User: The target is an HNH nuclease domain-containing protein from Myroides, and the binder is an antibody Fv.
Target sequence: MKYAKPKGIKPISDKRKTEIQQYTILRKEFLSDPKNQICPITKQPTTDVHHKKGRVGSLFLDTRYWLAVSREGHRIIEENPEWAKENGYSLNRLN
Starting binder, VH and VL: VH: EVQLQQSGTVLARPGASVKMSCKASGYTFTKYFMHWVKQRPGQGLEWIGTILPKFGVTSYNQKFKGKAKLTAVTSASTAYMEVSSLTNEDSAVYYCTRDDVLSKQGLDYWGQGTSVTVSS VL: DVLMTQTPLSLPVSLGDQASISCRSSQSLLDSDDINLLEWYLQKPGQSPKLLIYKASNRASGVPDRFSGSGSGTDFTLKISRVEAEDLGVYYCFQYQSTQTFGGGTKLEIK

Here is the predicted structure of the unmutated complex.
Amino acid sequence: MKYAKPKGIKPISDKRKTEIQQYTILRKEFLSDPKNQICPITKQPTTDVHHKKGRVGSLFLDTRYWLAVSREGHRIIEENPEWAKENGYSLNRLN
Amino acid sequence: EVQLQQSGTVLARPGASVKMSCKASGYTFTKYFMHWVKQRPGQGLEWIGTILPKFGVTSYNQKFKGKAKLTAVTSASTAYMEVSSLTNEDSAVYYCTRDDVLSKQGLDYWGQGTSVTVSS
Amino acid sequence: DVLMTQTPLSLPVSLGDQASISCRSSQSLLDSDDINLLEWYLQKPGQSPKLLIYKASNRASGVPDRFSGSGSGTDFTLKISRVEAEDLGVYYCFQYQSTQTFGGGTKLEIK
């Protein structure tokens, strides 16, 4: 029925809502930090956060594994996963 | 052994362009940034910009955007810089120098410099 | 933009003297790993610049131990314990924490 509600969105737990809110705050703080203004891969201004160990579980908010990157630097990492690991821009989740 | 061999002296007229080269040997050319640095006679060093040859990505000092253009030919292990719309202010020695950003060990090898003289 | 201020502009010395050169930045040069992204270069007359010190205090390969770097954040010093004739030239600090900037240079010369 065309005037029915849009298809339902799966419920987001209260814990997940809190994680998303905290991520938004932490990302804003990270990108504002003078230490994080230049992408190491491109030497261009930072615009993005790359999660070196991925976003699973507690790693999502673990800023120790965040990398400041430009849009172009982020694309290079995503398109060249073996190169990114060789250069320490991506890490295995274990160790 | 690492070497950066730059192209020879250029005498140019105002309004022309010059394209100079920096040929790398003794290391994996695509693994390092190549930086370019300007030095006018009797003056200090000025960073122009850098290129990462593996991906062709560049970053420039805002002062040199539109004035300098950095390129690289990986099959020839050679970086290039083109300086356009030459004026007397472009008369300088131009250096290339390499950088391994991961090790953060500085600009460890420099070319011998290319002298550009712009005269009417 | 990060401003890099070197002092003094000119430093006349006698051979065998200690020399001290200051470099000051308008903002902290520490990266996210608390590494100072500050380097020192020497340019001898008629030559290309040569790396002396990286990460504020580490001597580059082949640099004599009479050269030492110190400081952190915004204030950095290069010291030469006993100046030799081959040390004469212009010294530059260089930062790459935010874009890349050379200091204005300090000329080390004989009195």
């Amino acid at each position: 029925m065309k005037y029915a509600k849009p298809k339902g969105i799966k419920p987001i737990s209260d814990k997940r809502k809190t994680e998303i809110q905290q991520y938004t705050i932490l990302r804003k703080e990270f990108l504002s930090d003078p230490k994080n203004q230049i992408c190491p891969i491109t030497k261009q201004p930072t615009t993005d956060v790359h999660h070196k160990k991925g976003r699973v579980g507690s790693l999502f908010l673990d800023t120790r594994y965040w990398l400041a990157v430009s849009r172009e630097g982020h694309r290079i990492i995503e398109e060249n996963p073996e190169w990114a690991k060789e250069n320490g821009y991506s890490l295995n989740r274990l160790n | 052994e690492v070497q950066l061999q730059q192209s020879g002296t250029v005498l140019a007229r105002p309004g022309a362009s010059v394209k100079m080269s920096c040929k790398a040997s003794g290391y994996t050319f695509t693994k390092y940034f190549m930086h370019w640095v300007k030095q006018r006679p009797g003056q200090g060093l000025e960073w122009i910009g850098t290129i990462l040859p593996k991906f062709g990505v560049t970053s420039y000092n805002q002062k040199f955007k539109g004035k300098a253009k950095l390129t690289a030919v990986t099959s020839a292990s050679t970086a290039y810089m083109e300086v356009s719309s030459l004026t007397n202010e472009d008369s300088a020695v131009y250096y290339c120098t390499r950088d391994d950003v991961l090790s953060k060990q500085g600009l460890d090898y420099w070319g011998q410099g290319t002298s550009v003289t712009v005269s009417s | 933009d990060v401003l890099m201020t070197q002092t003094p502009l000119s430093l006349p010395v006698s051979l065998g003297d200690q020399a001290s050169i200051s470099c000051r930045s308008s903002q902290s040069l520490l990266d996210s790993d608390d590494i100072n992204l500050l380097e020192w270069y020497l340019q001898k007359p008629g030559q290309s610049p040569k790396l002396l010190i990286y990460k504020a205090s580490n001597r580059a390969s082949g640099v004599p131990d009479r050269f030492s770097g110190s400081g952190s954040g915004t204030d950095f010093t290069l010291k030469i314990s006993r100046v030799e004739a081959e040390d004469l030239g212009v010294y530059y600090c260089f930062q790459y924490q935010s874009t890349q900037t050379f200091g204005g240079g300090t000329k080390l010369e004989i009195k």
Everything said here about structure or binding comes out of a computer model; none of it has been measured at the bench. The first mutant carries two replacements, H:F33Y in CDR-H1 and L:S32G in CDR-L1, numbering each chain sequentially. How does it compare with the starting design?

Advisor: It is predicted to bind better, so both replacements are carried forward and this mutant becomes the incumbent. H:F33 packs against the target's I41 and K43. H:Y33 keeps that packing, and its side chain adds hydrogen bonds to the backbone of the target's P40 and I41. A likely reason is that tyrosine keeps the aromatic ring while adding a polar group. L:S32 has only marginal contact with the target's K35 and N36, and L:G32 still grazes K35. The pair was tested together, so H:Y33 can't take all the credit.

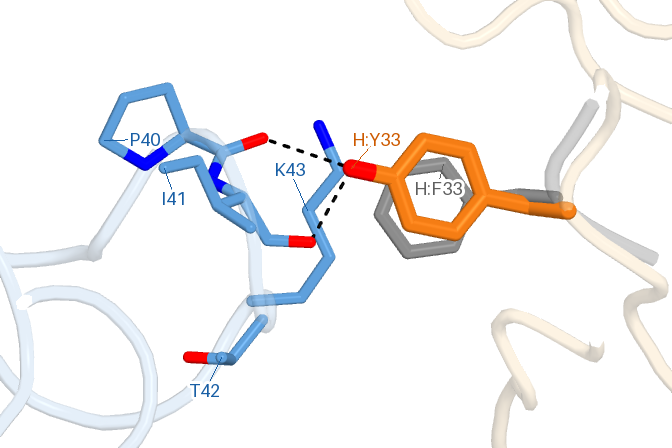
Close-up of H:F33Y near target residues P40, I41, T42 and K43, with the old side chain in gray, the new one in orange and the target in blue. In every panel, a dashed line is a polar contact in that particular model; the text follows the consensus of the predictions, so the two can differ.

User: Next, H:L52Y in CDR-H2 is paired with L:D34T in CDR-L1. Does a larger aromatic at H:52 help?

Advisor: Not in this pairing: the mutant underperforms the incumbent by a wide margin in silico, and neither replacement is kept. In the incumbent, H:L52 lightly touches the target's I41, while L:D34 forms a salt bridge with the target's K35. The model finds no reliable placement for the mutant, so its new contacts can't be read. Threonine has no charge to offer K35, which may be part of the cost, but the two effects can't be separated here.

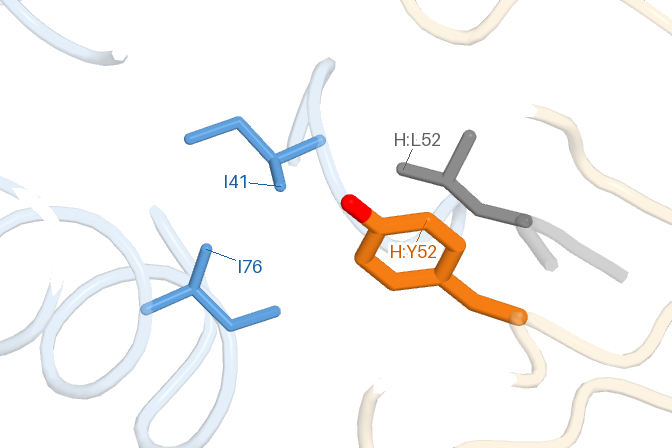
Close-up of H:L52Y near target residues I41 and I76.

User: What about H:F55L and H:S59A, both in CDR-H2? Each makes a side chain smaller.

Advisor: Predicted binding is sharply reduced, and the incumbent stays. H:F55 packs on the target's I76, N80 and W83. H:S59 packs on the target's K43, and its side chain hydrogen-bonds to that residue's backbone. The mutant has no trustworthy pose to compare. Still, leucine lacks phenylalanine's aromatic ring and alanine can't make serine's side-chain hydrogen bond, so either loss could plausibly hurt.

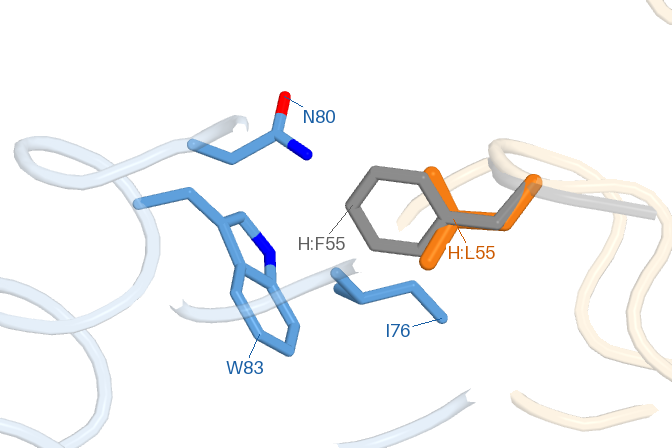
Close-up of H:F55L laid onto the earlier design's pose, near target residues I76, N80 and W83.

User: Now H:Y33T returns to CDR-H1, together with L:Q27M in CDR-L1. Threonine keeps a hydroxyl. Is that enough?

Advisor: Evidently not, since this mutant is predicted to bind worse than the incumbent and is dropped. H:Y33 had packed on the target's I41 and K43 and hydrogen-bonded to the backbone of P40 and I41; H:T33 holds no lasting contact with the target. On the light chain, L:Q27 only brushes the target's P34, whereas L:M27 packs against it. That gain doesn't make up the difference, probably because threonine is too small to replace tyrosine's ring.

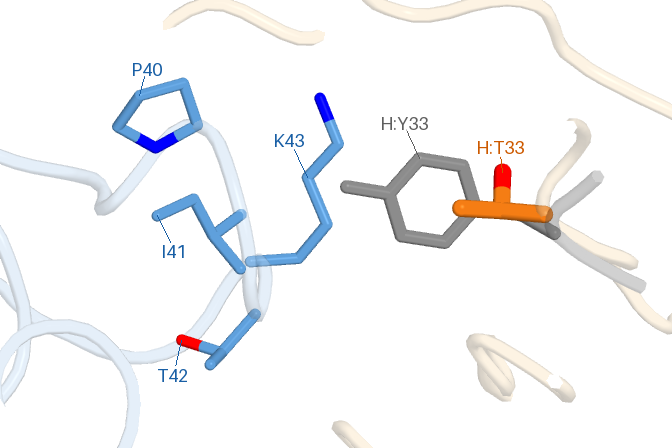
Close-up of H:Y33T near target residues P40, I41, T42 and K43.

User: And H:Y33V with L:D31W, the latter in CDR-L1?

Advisor: This one falls far behind the incumbent in predicted binding, and both replacements are discarded. Valine has neither the ring nor the polar group that H:Y33 uses against the target's P40, I41 and K43. L:D31 sits at the edge of the target's K35, and tryptophan swaps its negative charge for a large, neutral ring. Either change could contribute, but the model offers no dependable pose from which to apportion the loss.

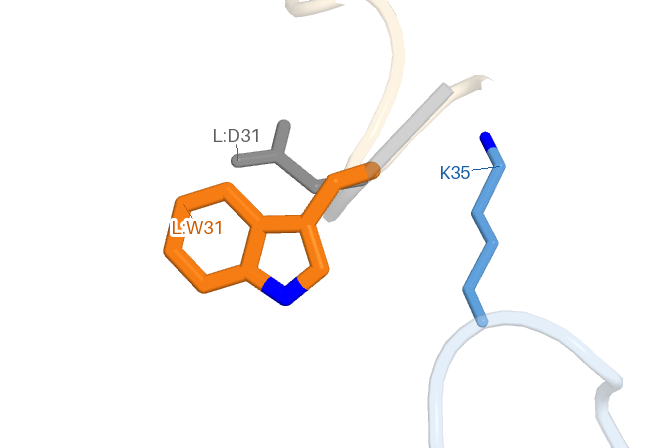
Close-up of L:D31W laid onto the earlier design's pose, near target residue K35.

User: The next mutant has L:D34E in CDR-L1 and L:S98G in CDR-L3. The first keeps the negative charge but lengthens the side chain. What does that do?

Advisor: The mutant outperforms the incumbent in silico and takes its place, with L:E34 and L:G98 both carried forward. The contacts don't explain why. L:D34 has a salt bridge with the target's K35, yet L:E34 shows no persistent contact in this model. L:S98 and L:G98 alike only skim the target's I38. The improvement belongs to the pair.

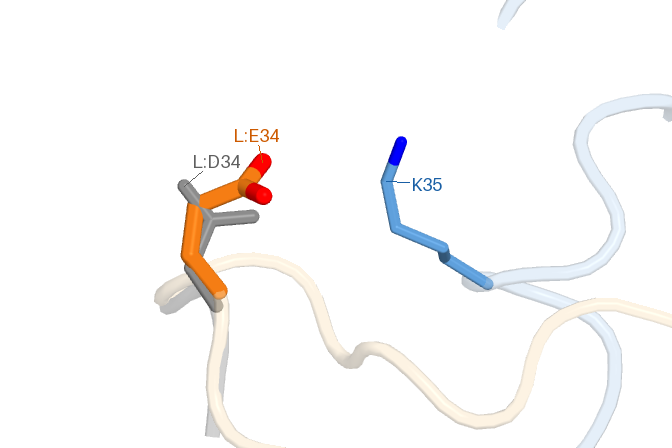
Close-up of L:D34E near target residue K35.

User: Back in CDR-H2, how do H:F55I and H:T58R fare?

Advisor: Predicted binding drops steeply, so the incumbent is unchanged. H:F55 packs on the target's I76, N80 and W83, while H:T58 uses its backbone, not its side chain, to hydrogen-bond with the target's Q44. No confident arrangement emerges for the mutant. Isoleucine is greasy but not aromatic, which may make it a poor stand-in for phenylalanine; arginine's large, charged side chain could also be at fault.

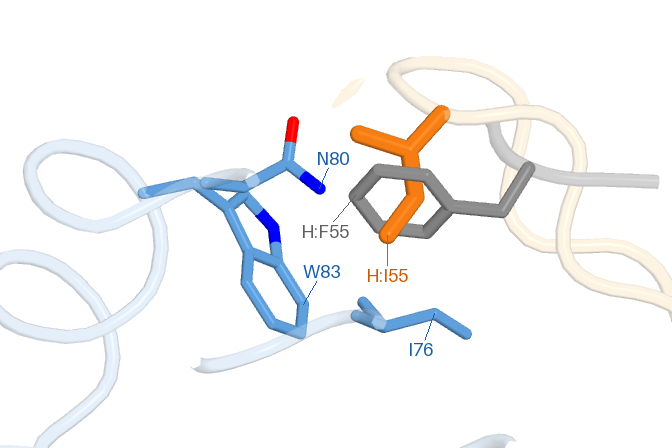
Close-up of H:F55I near target residues I76, N80 and W83.

User: L:D31N is a single replacement in CDR-L1, removing a negative charge near a lysine. Does the charge matter?

Advisor: Apparently little: predicted binding is essentially unchanged, and the incumbent keeps L:D31. Both aspartate and asparagine make only slight contact with the target's K35, which may be why losing the charge costs so little. Elsewhere, the side chain of L:Q97 gains a hydrogen bond to the backbone of K35, but H:K104 now lies close to the target's K43, placing two positive charges near each other.

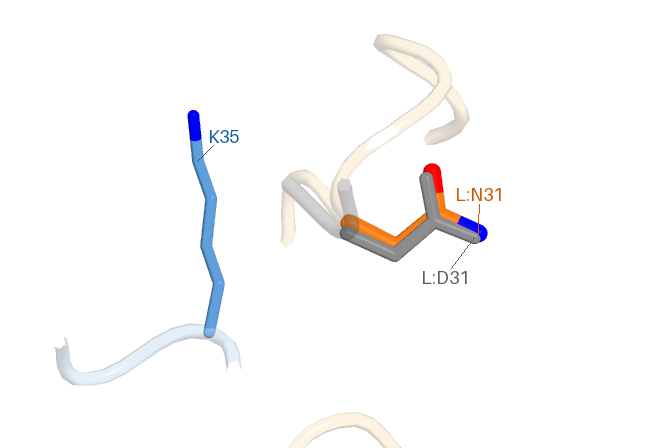
Close-up of L:D31N near target residue K35.

User: Then L:D31G is combined with L:Q97K in CDR-L3. Is a lysine welcome there?

Advisor: The pair is predicted to bind worse, and neither replacement is adopted. L:G31 still just reaches the target's K35, much as L:D31 does. At L:97 the change is clearer: glutamine's side chain hydrogen-bonds to the backbone of the target's P34, while lysine packs on P34 without that bond. Losing it, and adding positive charge near K35, may both count against the mutant.

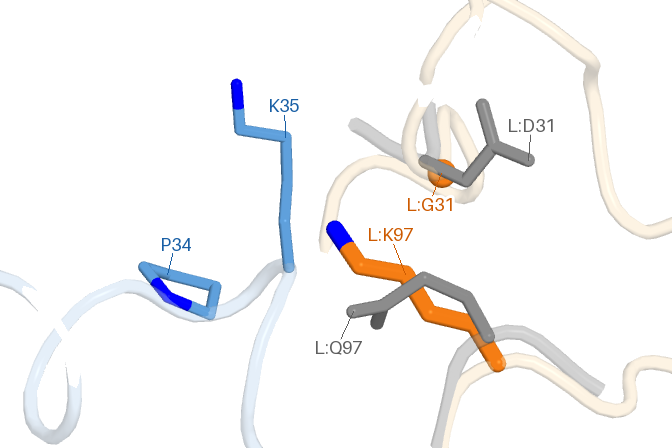
Close-up of L:Q97K and L:D31G near target residues P34 and K35.

User: L:Q97Y tests the same CDR-L3 position alone. Could an aromatic do better?

Advisor: It underperforms the incumbent in silico, so L:Q97 remains. On paper the contacts look richer: L:Y97 hydrogen-bonds through its side chain to the backbone of the target's P34 and K35 and packs on both, where glutamine has just the bond to P34. These contacts therefore don't account for the result. More contact is not always predicted to mean better binding.

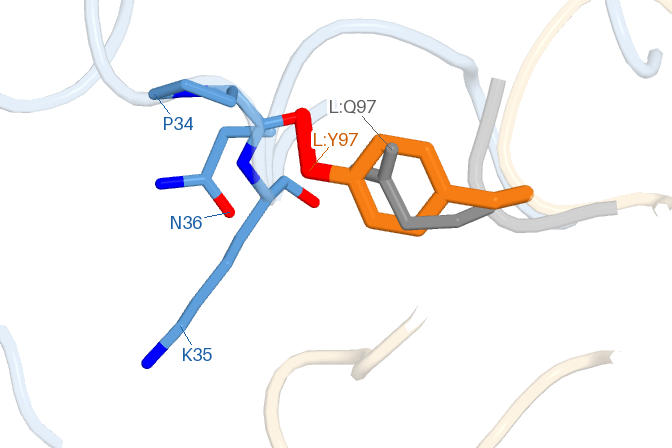
Close-up of L:Q97Y near target residues P34, K35 and N36.

User: What if H:L52 in CDR-H2 becomes the small, polar H:L52S, with nothing else altered?

Advisor: Predicted binding is much reduced, and this time the loss belongs to one replacement. H:L52 makes only a light contact with the target's I41, and H:S52 makes no stable one. The disturbance spreads: H:Y33 loses its hydrogen bond to the backbone of P40 and its packing on K43, although H:L102 gains packing on the target's Y89. Leucine's greasy bulk probably helps support the neighboring contacts. The incumbent stands.

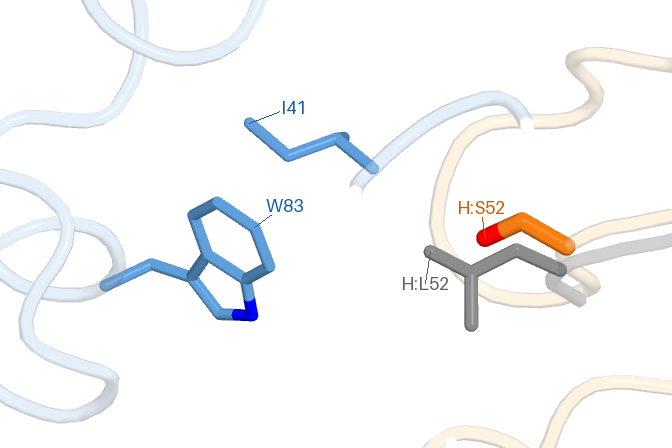
Close-up of H:L52S near target residues I41 and W83.

User: H:F55Y keeps the ring in CDR-H2, and H:S59Q keeps a polar side chain. Are these gentler replacements tolerated?

Advisor: No, the mutant is predicted to bind far worse, and the incumbent holds. H:F55 packs on the target's I76, N80 and W83; H:S59 packs on K43 and hydrogen-bonds to its backbone. The model can't place the mutant with confidence. Tyrosine's added polar group may suit this packing site badly, and glutamine is bulkier than serine, but the pair leaves the blame shared.

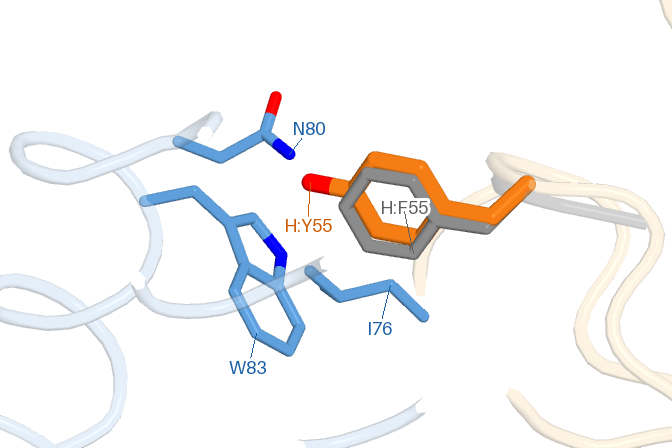
Close-up of H:F55Y laid onto the earlier design's pose, near target residues I76, N80 and W83.

User: Moving to CDR-H3, H:D100K reverses a charge and H:Q105S shortens a side chain. What is the effect?

Advisor: Predicted binding is improved, and both replacements join the incumbent. Neither position has a steady contact with the target before or after, so any benefit would have to be indirect. The one recorded gain is nearby, where H:L102 now also packs on the target's Y89. Whether that drives the result is unclear.

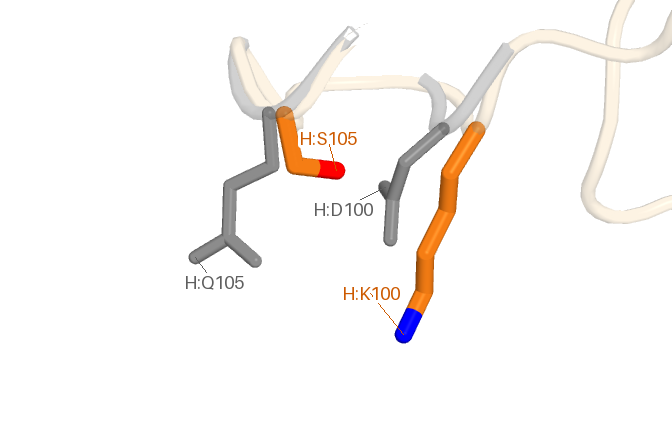
Close-up of H:D100K and H:Q105S, with no target residue close enough to be drawn.

User: H:L102 itself is replaced next, by H:L102G in CDR-H3. What happens when that side chain goes?

Advisor: The mutant is predicted to bind better still and becomes the incumbent. This is surprising, because H:L102 packs on the target's N87 and Y89, whereas H:G102 only just meets Y89. The contacts don't explain the gain, but as a lone replacement it shows that this leucine's packing is dispensable in the model.

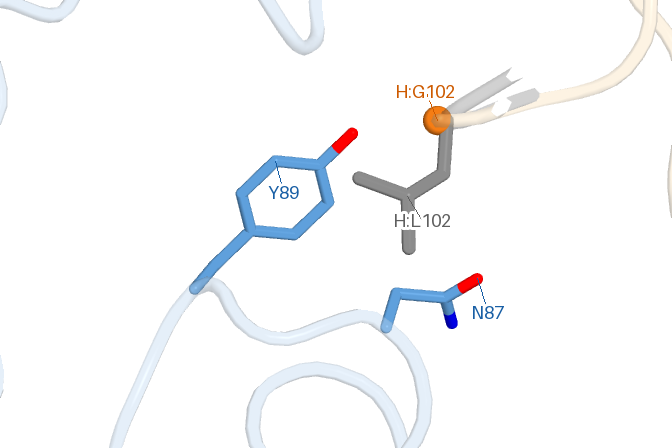
Close-up of H:L102G near target residues N87 and Y89.

User: And H:V57L with H:S59L, two greasy replacements in CDR-H2?

Advisor: They underperform the incumbent in silico and are not kept. H:L57 packs on the target's T42, E72 and I76, just as H:V57 does. H:L59 still packs on K43 but loses serine's hydrogen bond to that residue's backbone, a plausible cost. Other contacts go too: H:Y33 with I41, H:T50 with K43, and the H:T58 backbone bond to Q44. New light-chain packing by L:L30 and L:E34 on K35 doesn't compensate.

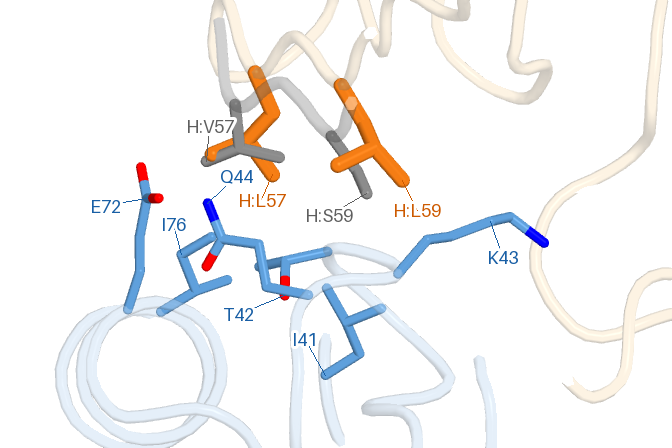
Close-up of H:V57L and H:S59L near target residues I41, T42, K43, Q44, E72 and I76.

User: Which design is the overall best, and what does this target want from a binder?

Advisor: The best is the incumbent left standing after H:L102G, and it is predicted to bind far better than the starting design. It carries H:F33Y, H:D100K, H:L102G, H:Q105S, L:S32G, L:D34E and L:S98G.
Final binder, VH and VL: VH: EVQLQQSGTVLARPGASVKMSCKASGYTFTKYYMHWVKQRPGQGLEWIGTILPKFGVTSYNQKFKGKAKLTAVTSASTAYMEVSSLTNEDSAVYYCTRDKVGSKSGLDYWGQGTSVTVSS VL: DVLMTQTPLSLPVSLGDQASISCRSSQSLLDGDEINLLEWYLQKPGQSPKLLIYKASNRASGVPDRFSGSGSGTDFTLKISRVEAEDLGVYYCFQYQGTQTFGGGTKLEIK

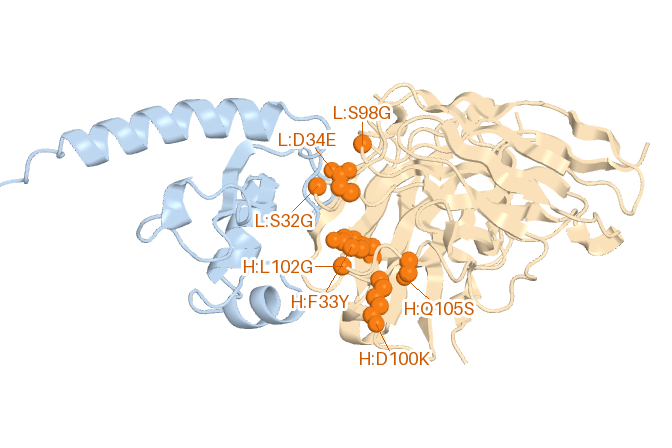
The whole final complex, with the target in pale blue, the binder in pale orange and the side chains that differ from the start as orange spheres.

The predictions favor a heavy chain that does most of the work. At H:33 they favor tyrosine, which packs on the target's I41 and K43 and hydrogen-bonds to the backbone of P40 and I41; mutants with threonine or valine there do worse. H:55 wants phenylalanine against I76, N80 and W83: every mutant with leucine, isoleucine or tyrosine falls far behind, though each carried a second replacement. H:52 wants leucine despite its slight contact, since serine alone is very costly. Serine looks best at H:59, where it bonds to K43's backbone, but its replacements were never tested alone.

On the light chain, a negative charge at L:34 seems sensible facing K35. The final model shows L:E34 in a salt bridge there, although the benefit of glutamate over aspartate is not isolated. L:97 favors glutamine, which bonds to P34's backbone; tyrosine alone is worse, and so is lysine alongside L:D31G. L:31 tolerates asparagine.

In CDR-H3, glycine at H:102 is favored over leucine, and the H:D100K and H:Q105S pair helps without touching the target. The things to avoid are trading away the ring at H:33 or H:55, shrinking H:52, and assuming that added contacts mean better predicted binding.